The target was a bacterial HNH domain-containing protein.

Target sequence: MRIKVDKADQMFSWYVRKRDDHCMRCLSPVGYNLKGQPNTHENSHYFGRRKENTRYDPENCDTLCTACHVTWGSEDREDYRDFKIKQLGEEGFKNLMIRSYLTKKKDRAASYIYAKTLYDSIPSLE

Starting nanobody (VHH), numbered sequentially along the chain: QVQLQESGGGLVQAGGSLRLSCTASGRTLDIYASGWFRQAPGKEREFVATVSSSRGRTDYADSVKGRFTISRDNAKNTVYLQMNSLKPEDTAVYYCAAGVYLPGVRPRSKLYWGQGTQVTVSS

Modelled complex:
Amino acid sequence: MRIKVDKADQMFSWYVRKRDDHCMRCLSPVGYNLKGQPNTHENSHYFGRRKENTRYDPENCDTLCTACHVTWGSEDREDYRDFKIKQLGEEGFKNLMIRSYLTKKKDRAASYIYAKTLYDSIPSLE
Amino acid sequence: QVQLQESGGGLVQAGGSLRLSCTASGRTLDIYASGWFRQAPGKEREFVATVSSSRGRTDYADSVKGRFTISRDNAKNTVYLQMNSLKPEDTAVYYCAAGVYLPGVRPRSKLYWGQGTQVTVSS
């Protein structure tokens, strides 16, 4: 078990899911546990998790329910692309793609701190 | 701020049809998806149908596939739910939902809900 990797990924996933509060494809709401932490849906990476420079990039990540994650992740990648272009604009999408090609040395302790800062910055209620 | 207004609900006999409409209004309407959910008494709100703004992709709950059709009129910022071959188990309050981008704001998007419209299907 990789404690630092799991913690950074989990914290960032909590951030993304609480930020979005619903599946970005089908609009189904995120469920929360009694501590107010997300316990349904998934954090979807548009450019894959192996691309460390965008692994913890808020613009690379969206909340999807499990079924929509399968659909956009494999069955209908073109619809996912069009969603991202509309979300970020043409320039924004191009800039994200450029960032995904940049090499970044892993620093999961720094990534965790960054993710927690983002998570703690979300208003508790909309 | 975005406001969603549903219309078209009512009482109908089993086998009948209804068409629900949901019109979005507000400043800076950047809708990326629209959908319908429903809630029967004593049950949790459940997904019915969605349509994306990017490619117009639709998705339906298994219980309504083949009977319900979601569509959009982008010029009117209106989404429709055509409900055919209605069954008593379709009885519920139907809620329109819209996902809207909020540029420069965290969270970057927000889900808006309509007030709901009652659909009652008698046997």

All structures, and every verdict on whether a swap strengthened, weakened or maintained binding, were computed rather than measured.

## Round 1: S52→Y

The first swap was S52→Y in the binder's CDR2, where the serine lay at the edge of contact with target D79. The variant ranked far worse, so the starting design remained the parent sequence, meaning the best design so far. The model could not place the variant reliably, leaving no new contacts to interpret. Possibly the site had room for a serine but not for an aromatic ring.

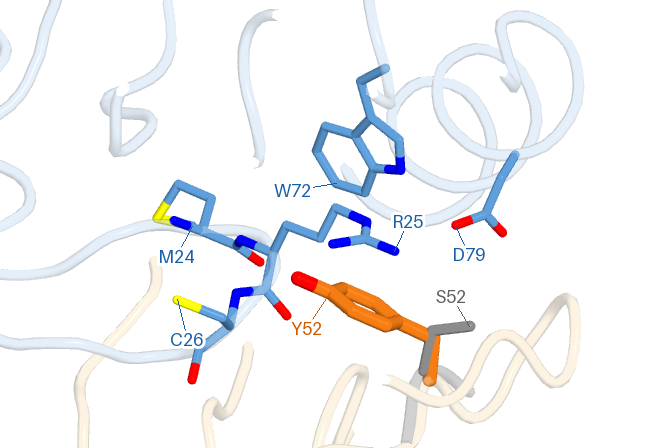
S52→Y laid onto the parent's pose, with the old side chain in gray, the new one in orange, and target M24, R25, C26, W72 and D79 in blue. The close-ups each come from a single predicted structure, whose polar contacts are dashed; only those that persist from model to model count as bonds in the text.

## Round 2: D30→N

In CDR1, binder D30 formed a salt bridge with target K86, and D30→N removed its charge while preserving its shape. The swap was predicted to be neutral and was not kept. N30 only grazed K86, while binder R106 gained a hydrogen bond to the backbone of target L88. Either the salt bridge contributed little or the new bond offset its loss.

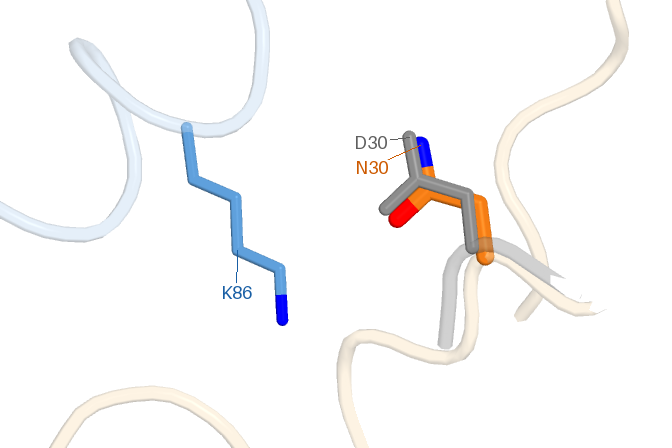
D30→N beside target K86.

## Round 3: R55→D

R55→D reversed a charge in CDR2. The arginine had rested against target E78, D79 and D82, forming salt bridges with E78 and D82. The modelled interface deteriorated sharply, and the swap was dropped. D55 put a negative charge near D79 and D82, so repulsion in place of attraction was the likely cause. The binder also lost the bond from S54 to target D79 and the bridge from D30 to target K86, and its Y32 traded contact with target F83 for L27.

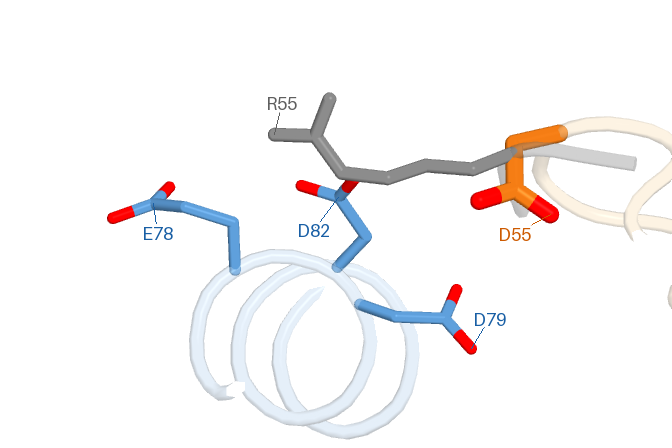
R55→D with target E78, D79 and D82.

## Round 4: S109→G

Binder S109 in CDR3 made only glancing contact with target H22 and M24, and S109→G removed its side chain. This variant outperformed the parent sequence in silico and took its place. G109 merely brushed H22, so the contacts did not explain the gain. Glycine tolerates backbone angles that other residues disfavor, which may have let the loop settle more comfortably.

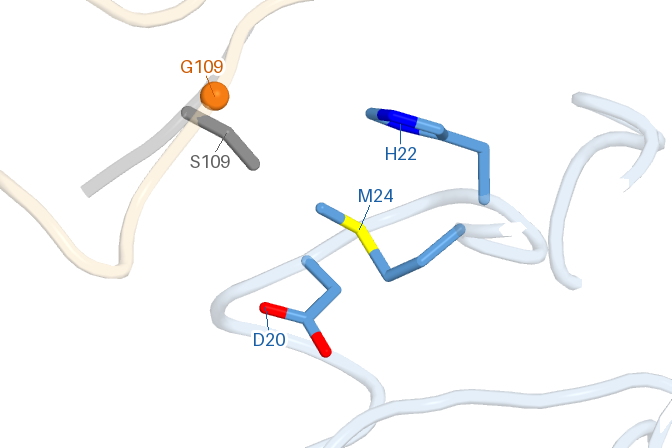
S109→G near target D20, H22 and M24.

## Round 5: T50→V

T50→V exchanged a hydroxyl for a methyl group at a CDR2 position that sat against target C26. The modelled interface improved, and V50 joined G109 in the parent sequence. Valine maintained the contact with C26, and the binder's framework residue F47 now reached that cysteine too. A wholly nonpolar side chain of about the same size probably suited the hydrophobic cysteine better.

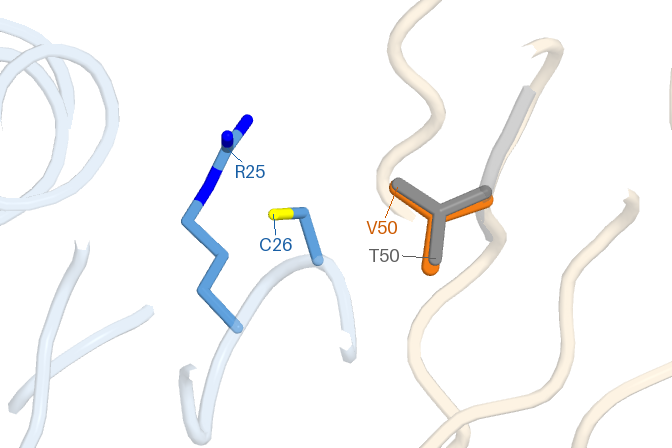
T50→V next to target R25 and C26.

## Round 6: Y101→F

At this stage, binder Y101 in CDR3 lay against target K86 and Q87. Y101→F took away its hydroxyl and left the ring. The variant ranked better and became the parent sequence. F101 retained those contacts and also met target F83, as the tyrosine had in the starting model. The less polar ring may have fitted more snugly against this face of the helix.

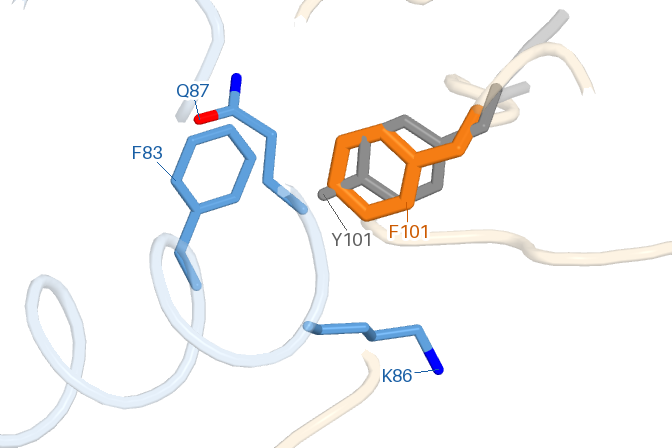
Y101→F with target F83, K86 and Q87.

## Round 7: V50→Y

V50→Y put a large aromatic residue where the CDR2 valine touched target C26. It underperformed in silico, and valine stayed. Y50 contacted both R25 and C26 on the target and hydrogen-bonded to R25, while binder R55 gained contact with target D79. However, binder D59 lost its packing against R25. The ring may have crowded this neighbor, at a cost that the added contacts did not repay.

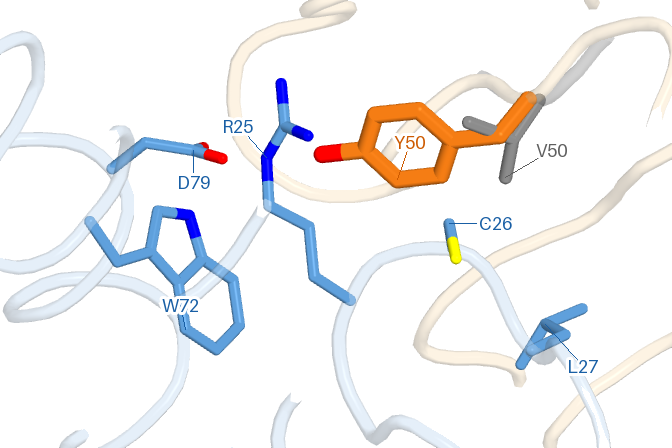
V50→Y among target R25, C26, L27, W72 and D79.

## Round 8: I31→L

Binder I31 in CDR1 had only marginal contact with target K86, and I31→L moved the branch point of its side chain. The ranking was essentially unchanged, so the parent sequence kept isoleucine. The backbone of L31 hydrogen-bonded to K86, as did binder S53. Neither bond involved the leucine side chain, and such bonds may gain little when they compete with water.

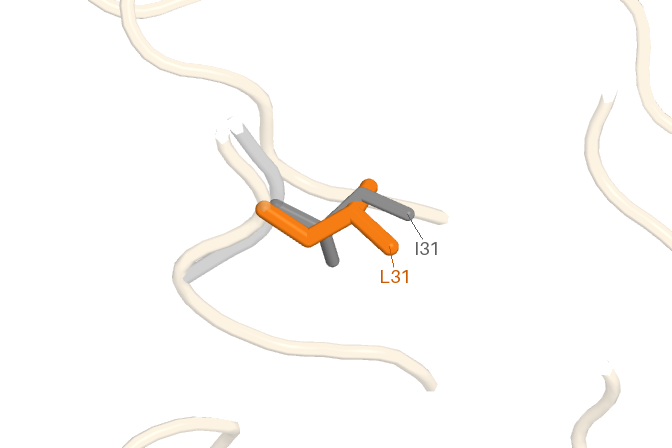
I31→L, with no target residue near enough to be drawn.

## Round 9: R55→K

In the current parent sequence, binder R55 leaned on target D82 and formed a salt bridge with it. R55→K substituted the other strongly basic residue. The prediction was neutral, and arginine was retained. K55 formed salt bridges with target E78 and D82, although binder R57 lost its packing against target D76. Taken with round 3, this suggested that positive charge mattered more here than the exact shape of the group carrying it.

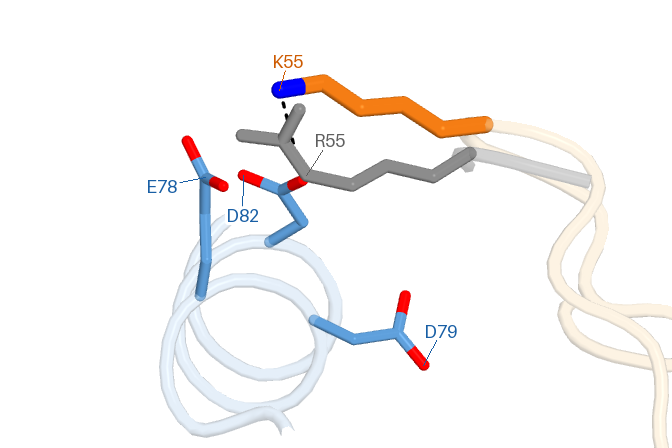
R55→K facing target E78, D79 and D82.

## Round 10: P107→Y

P107→Y replaced a CDR3 proline that contacted target E59 and Q87 and hydrogen-bonded to Q87 through its backbone. The variant ranked level with the parent sequence and was set aside. Y107 lay against target R19, P58 and E59, and binder R108 also came to rest on R19. The new contacts seemed roughly to balance those given up at Q87.

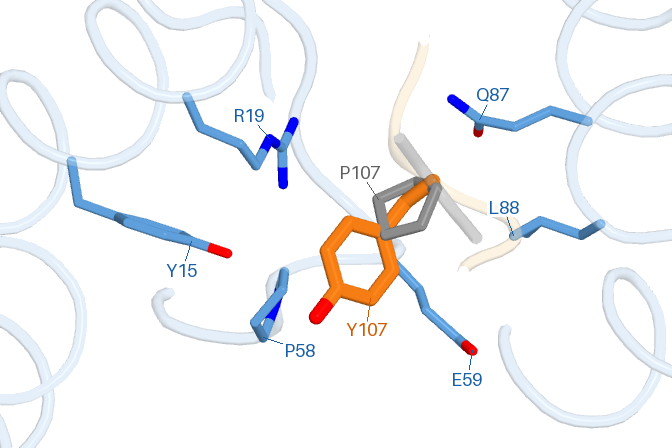
P107→Y with target Y15, R19, P58, E59, Q87 and L88.

## Round 11: S53→Y

Binder S53 in CDR2 scarcely reached target K86, and S53→Y made it much bulkier. The modelled interface neither improved nor deteriorated appreciably, and serine stayed. Y53 also did little more than skim K86. Binder S54 gained contact with target D82, and binder R55 with E78 and D79, while binder D59 lost its packing against target R25. Unlike position 52, this position apparently had room for a ring but little to offer it.

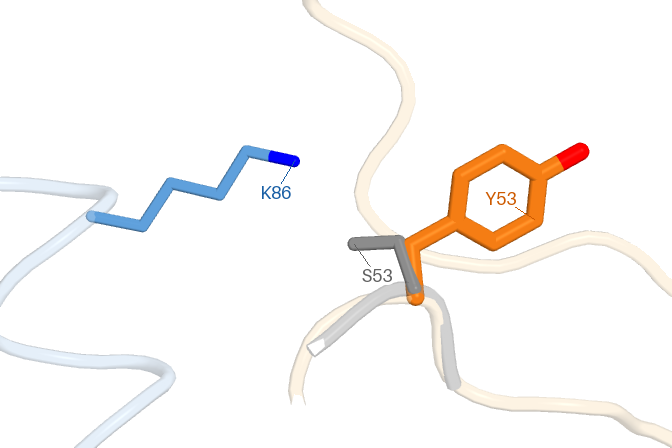
S53→Y near target K86.

## Round 12: A97→Y

At the base of CDR3, binder A97 was just within reach of target L27. The swap A97→Y was predicted to be strongly deleterious and was discarded.

Y97 pressed against L27 and hydrogen-bonded to the backbone of target C26, and binder Y32, S54 and R55 gained contacts as well. In the binder's framework, however, F37 lost target L27 and S28, and F47 lost C26. The tyrosine probably acted as a wedge, holding the target loop away from those aromatic residues.

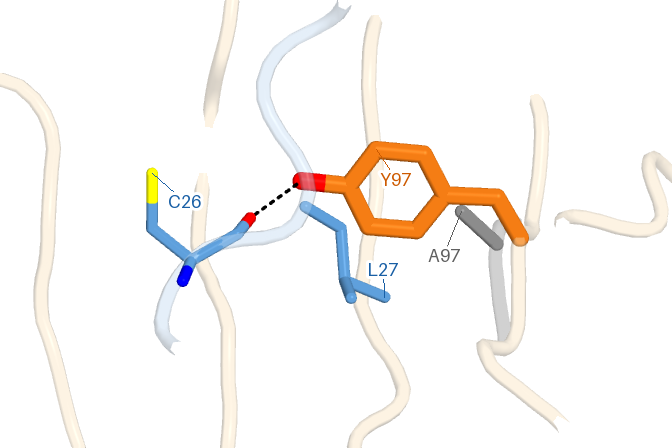
A97→Y beside target C26 and L27.

## Round 13: L111→V

L111→V shortened a CDR3 side chain that nestled against target H22 and L27. The two designs performed comparably in silico, and leucine was kept. V111 reached the same target residues, suggesting that either aliphatic side chain could cover this patch.

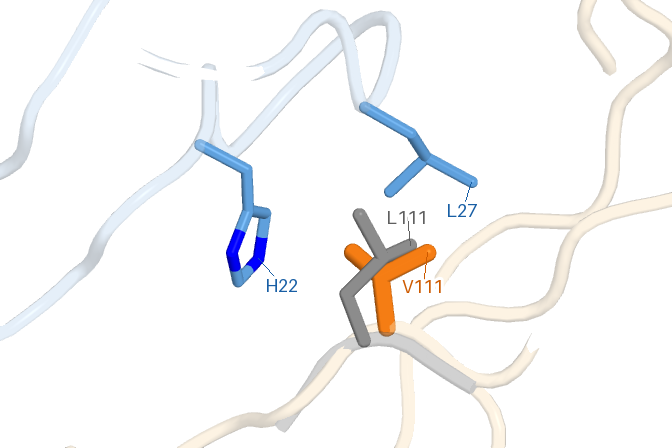
L111→V with target H22 and L27.

## Round 14: V50→H

With V50→H, a polar ring replaced the binder valine that sat on target C26. The variant ranked worse, leaving the parent sequence unchanged. H50 touched target R25 and C26 and hydrogen-bonded to the R25 backbone. Elsewhere, binder I31 and S53 gained hydrogen bonds to target K86, and binder R55 met target E78. As with tyrosine, though, binder D59 no longer packed against R25. That loss had been tolerated in round 11, so the bulk and polarity of the ring itself were probably part of the cost.

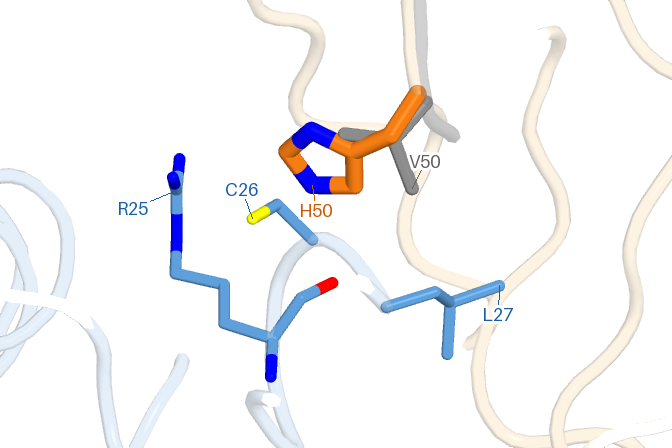
V50→H next to target R25, C26 and L27.

## Round 15: Y32→I

Binder Y32 in CDR1 hydrogen-bonded to target H22 and lay against M24 and F83. Y32→I exchanged it for a shorter, aliphatic residue. The modelled interface deteriorated severely, and tyrosine stayed. I32 held on to F83 alone, and binder D30 lost its salt bridge with target K86. New contacts from binder S53 to K86 and from binder R108 to target R19 did not compensate. Isoleucine presumably lacked the reach and the hydroxyl needed to span the target's loop and helix.

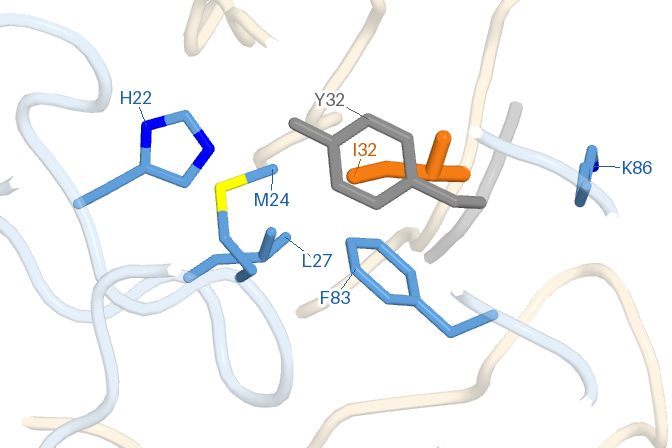
Y32→I among target H22, M24, L27, F83 and K86.

## Round 16: R108→E

R108→E reversed the charge of a CDR3 residue that made only faint contact with target R19. The swap was predicted to be neutral and was not adopted. E108 settled against R19 without forming a salt bridge, so charge at this peripheral position appeared to matter little.

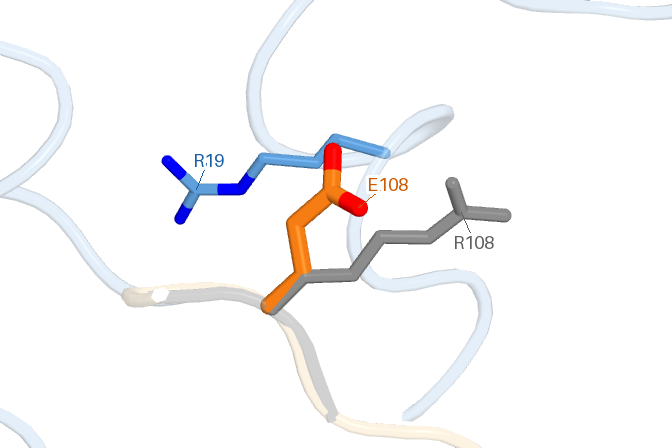
R108→E beside target R19.

## What the predictions favored

The best design carried T50→V + Y101→F + S109→G. It ranked far better than the starting nanobody, and its interface was predicted with confidence.

Final sequence: QVQLQESGGGLVQAGGSLRLSCTASGRTLDIYASGWFRQAPGKEREFVAVVSSSRGRTDYADSVKGRFTISRDNAKNTVYLQMNSLKPEDTAVYYCAAGVFLPGVRPRGKLYWGQGTQVTVSS

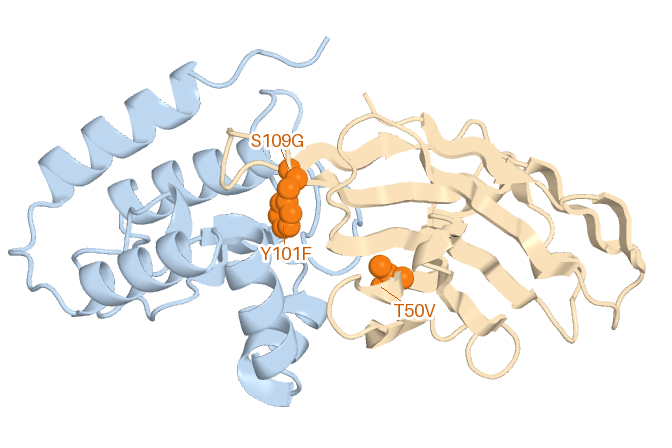
The whole final complex, with the target in pale blue, the binder in pale orange, and the side chains changed by T50→V + Y101→F + S109→G as orange spheres.

Against the target loop from H22 to P29, the predictions favored a close-fitting, largely nonpolar surface. Binder A33, F37, F47, V50, L111 and W113 supplied it, with D59 pairing with target R25. Position 50 did best with a small hydrophobic side chain, and position 111 accepted leucine or valine. Binder Y32 linked this loop to target F83, a role that suited an aromatic ring with a hydroxyl.

On the helix face bearing target F83, K86 and Q87, phenylalanine was preferred to tyrosine at binder position 101. Further along CDR3, R106 and P107 engaged target E59, Q87 and L88, and glycine was favored over serine at 109. The target's acidic stretch from D76 to D82 called for positive charge, provided by arginine or lysine at binder position 55 alongside R57. Several of these residues, including R57 and the framework aromatics, were never swapped, so their roles rested on modelled contacts alone.

The predictions argued against an acidic residue at binder position 55, isoleucine at 32, and bulky rings at 50, 52 or 97. At 50 and 97, rings added hydrogen bonds and still ranked worse, whereas each retained swap removed a hydroxyl while adding little or no bulk.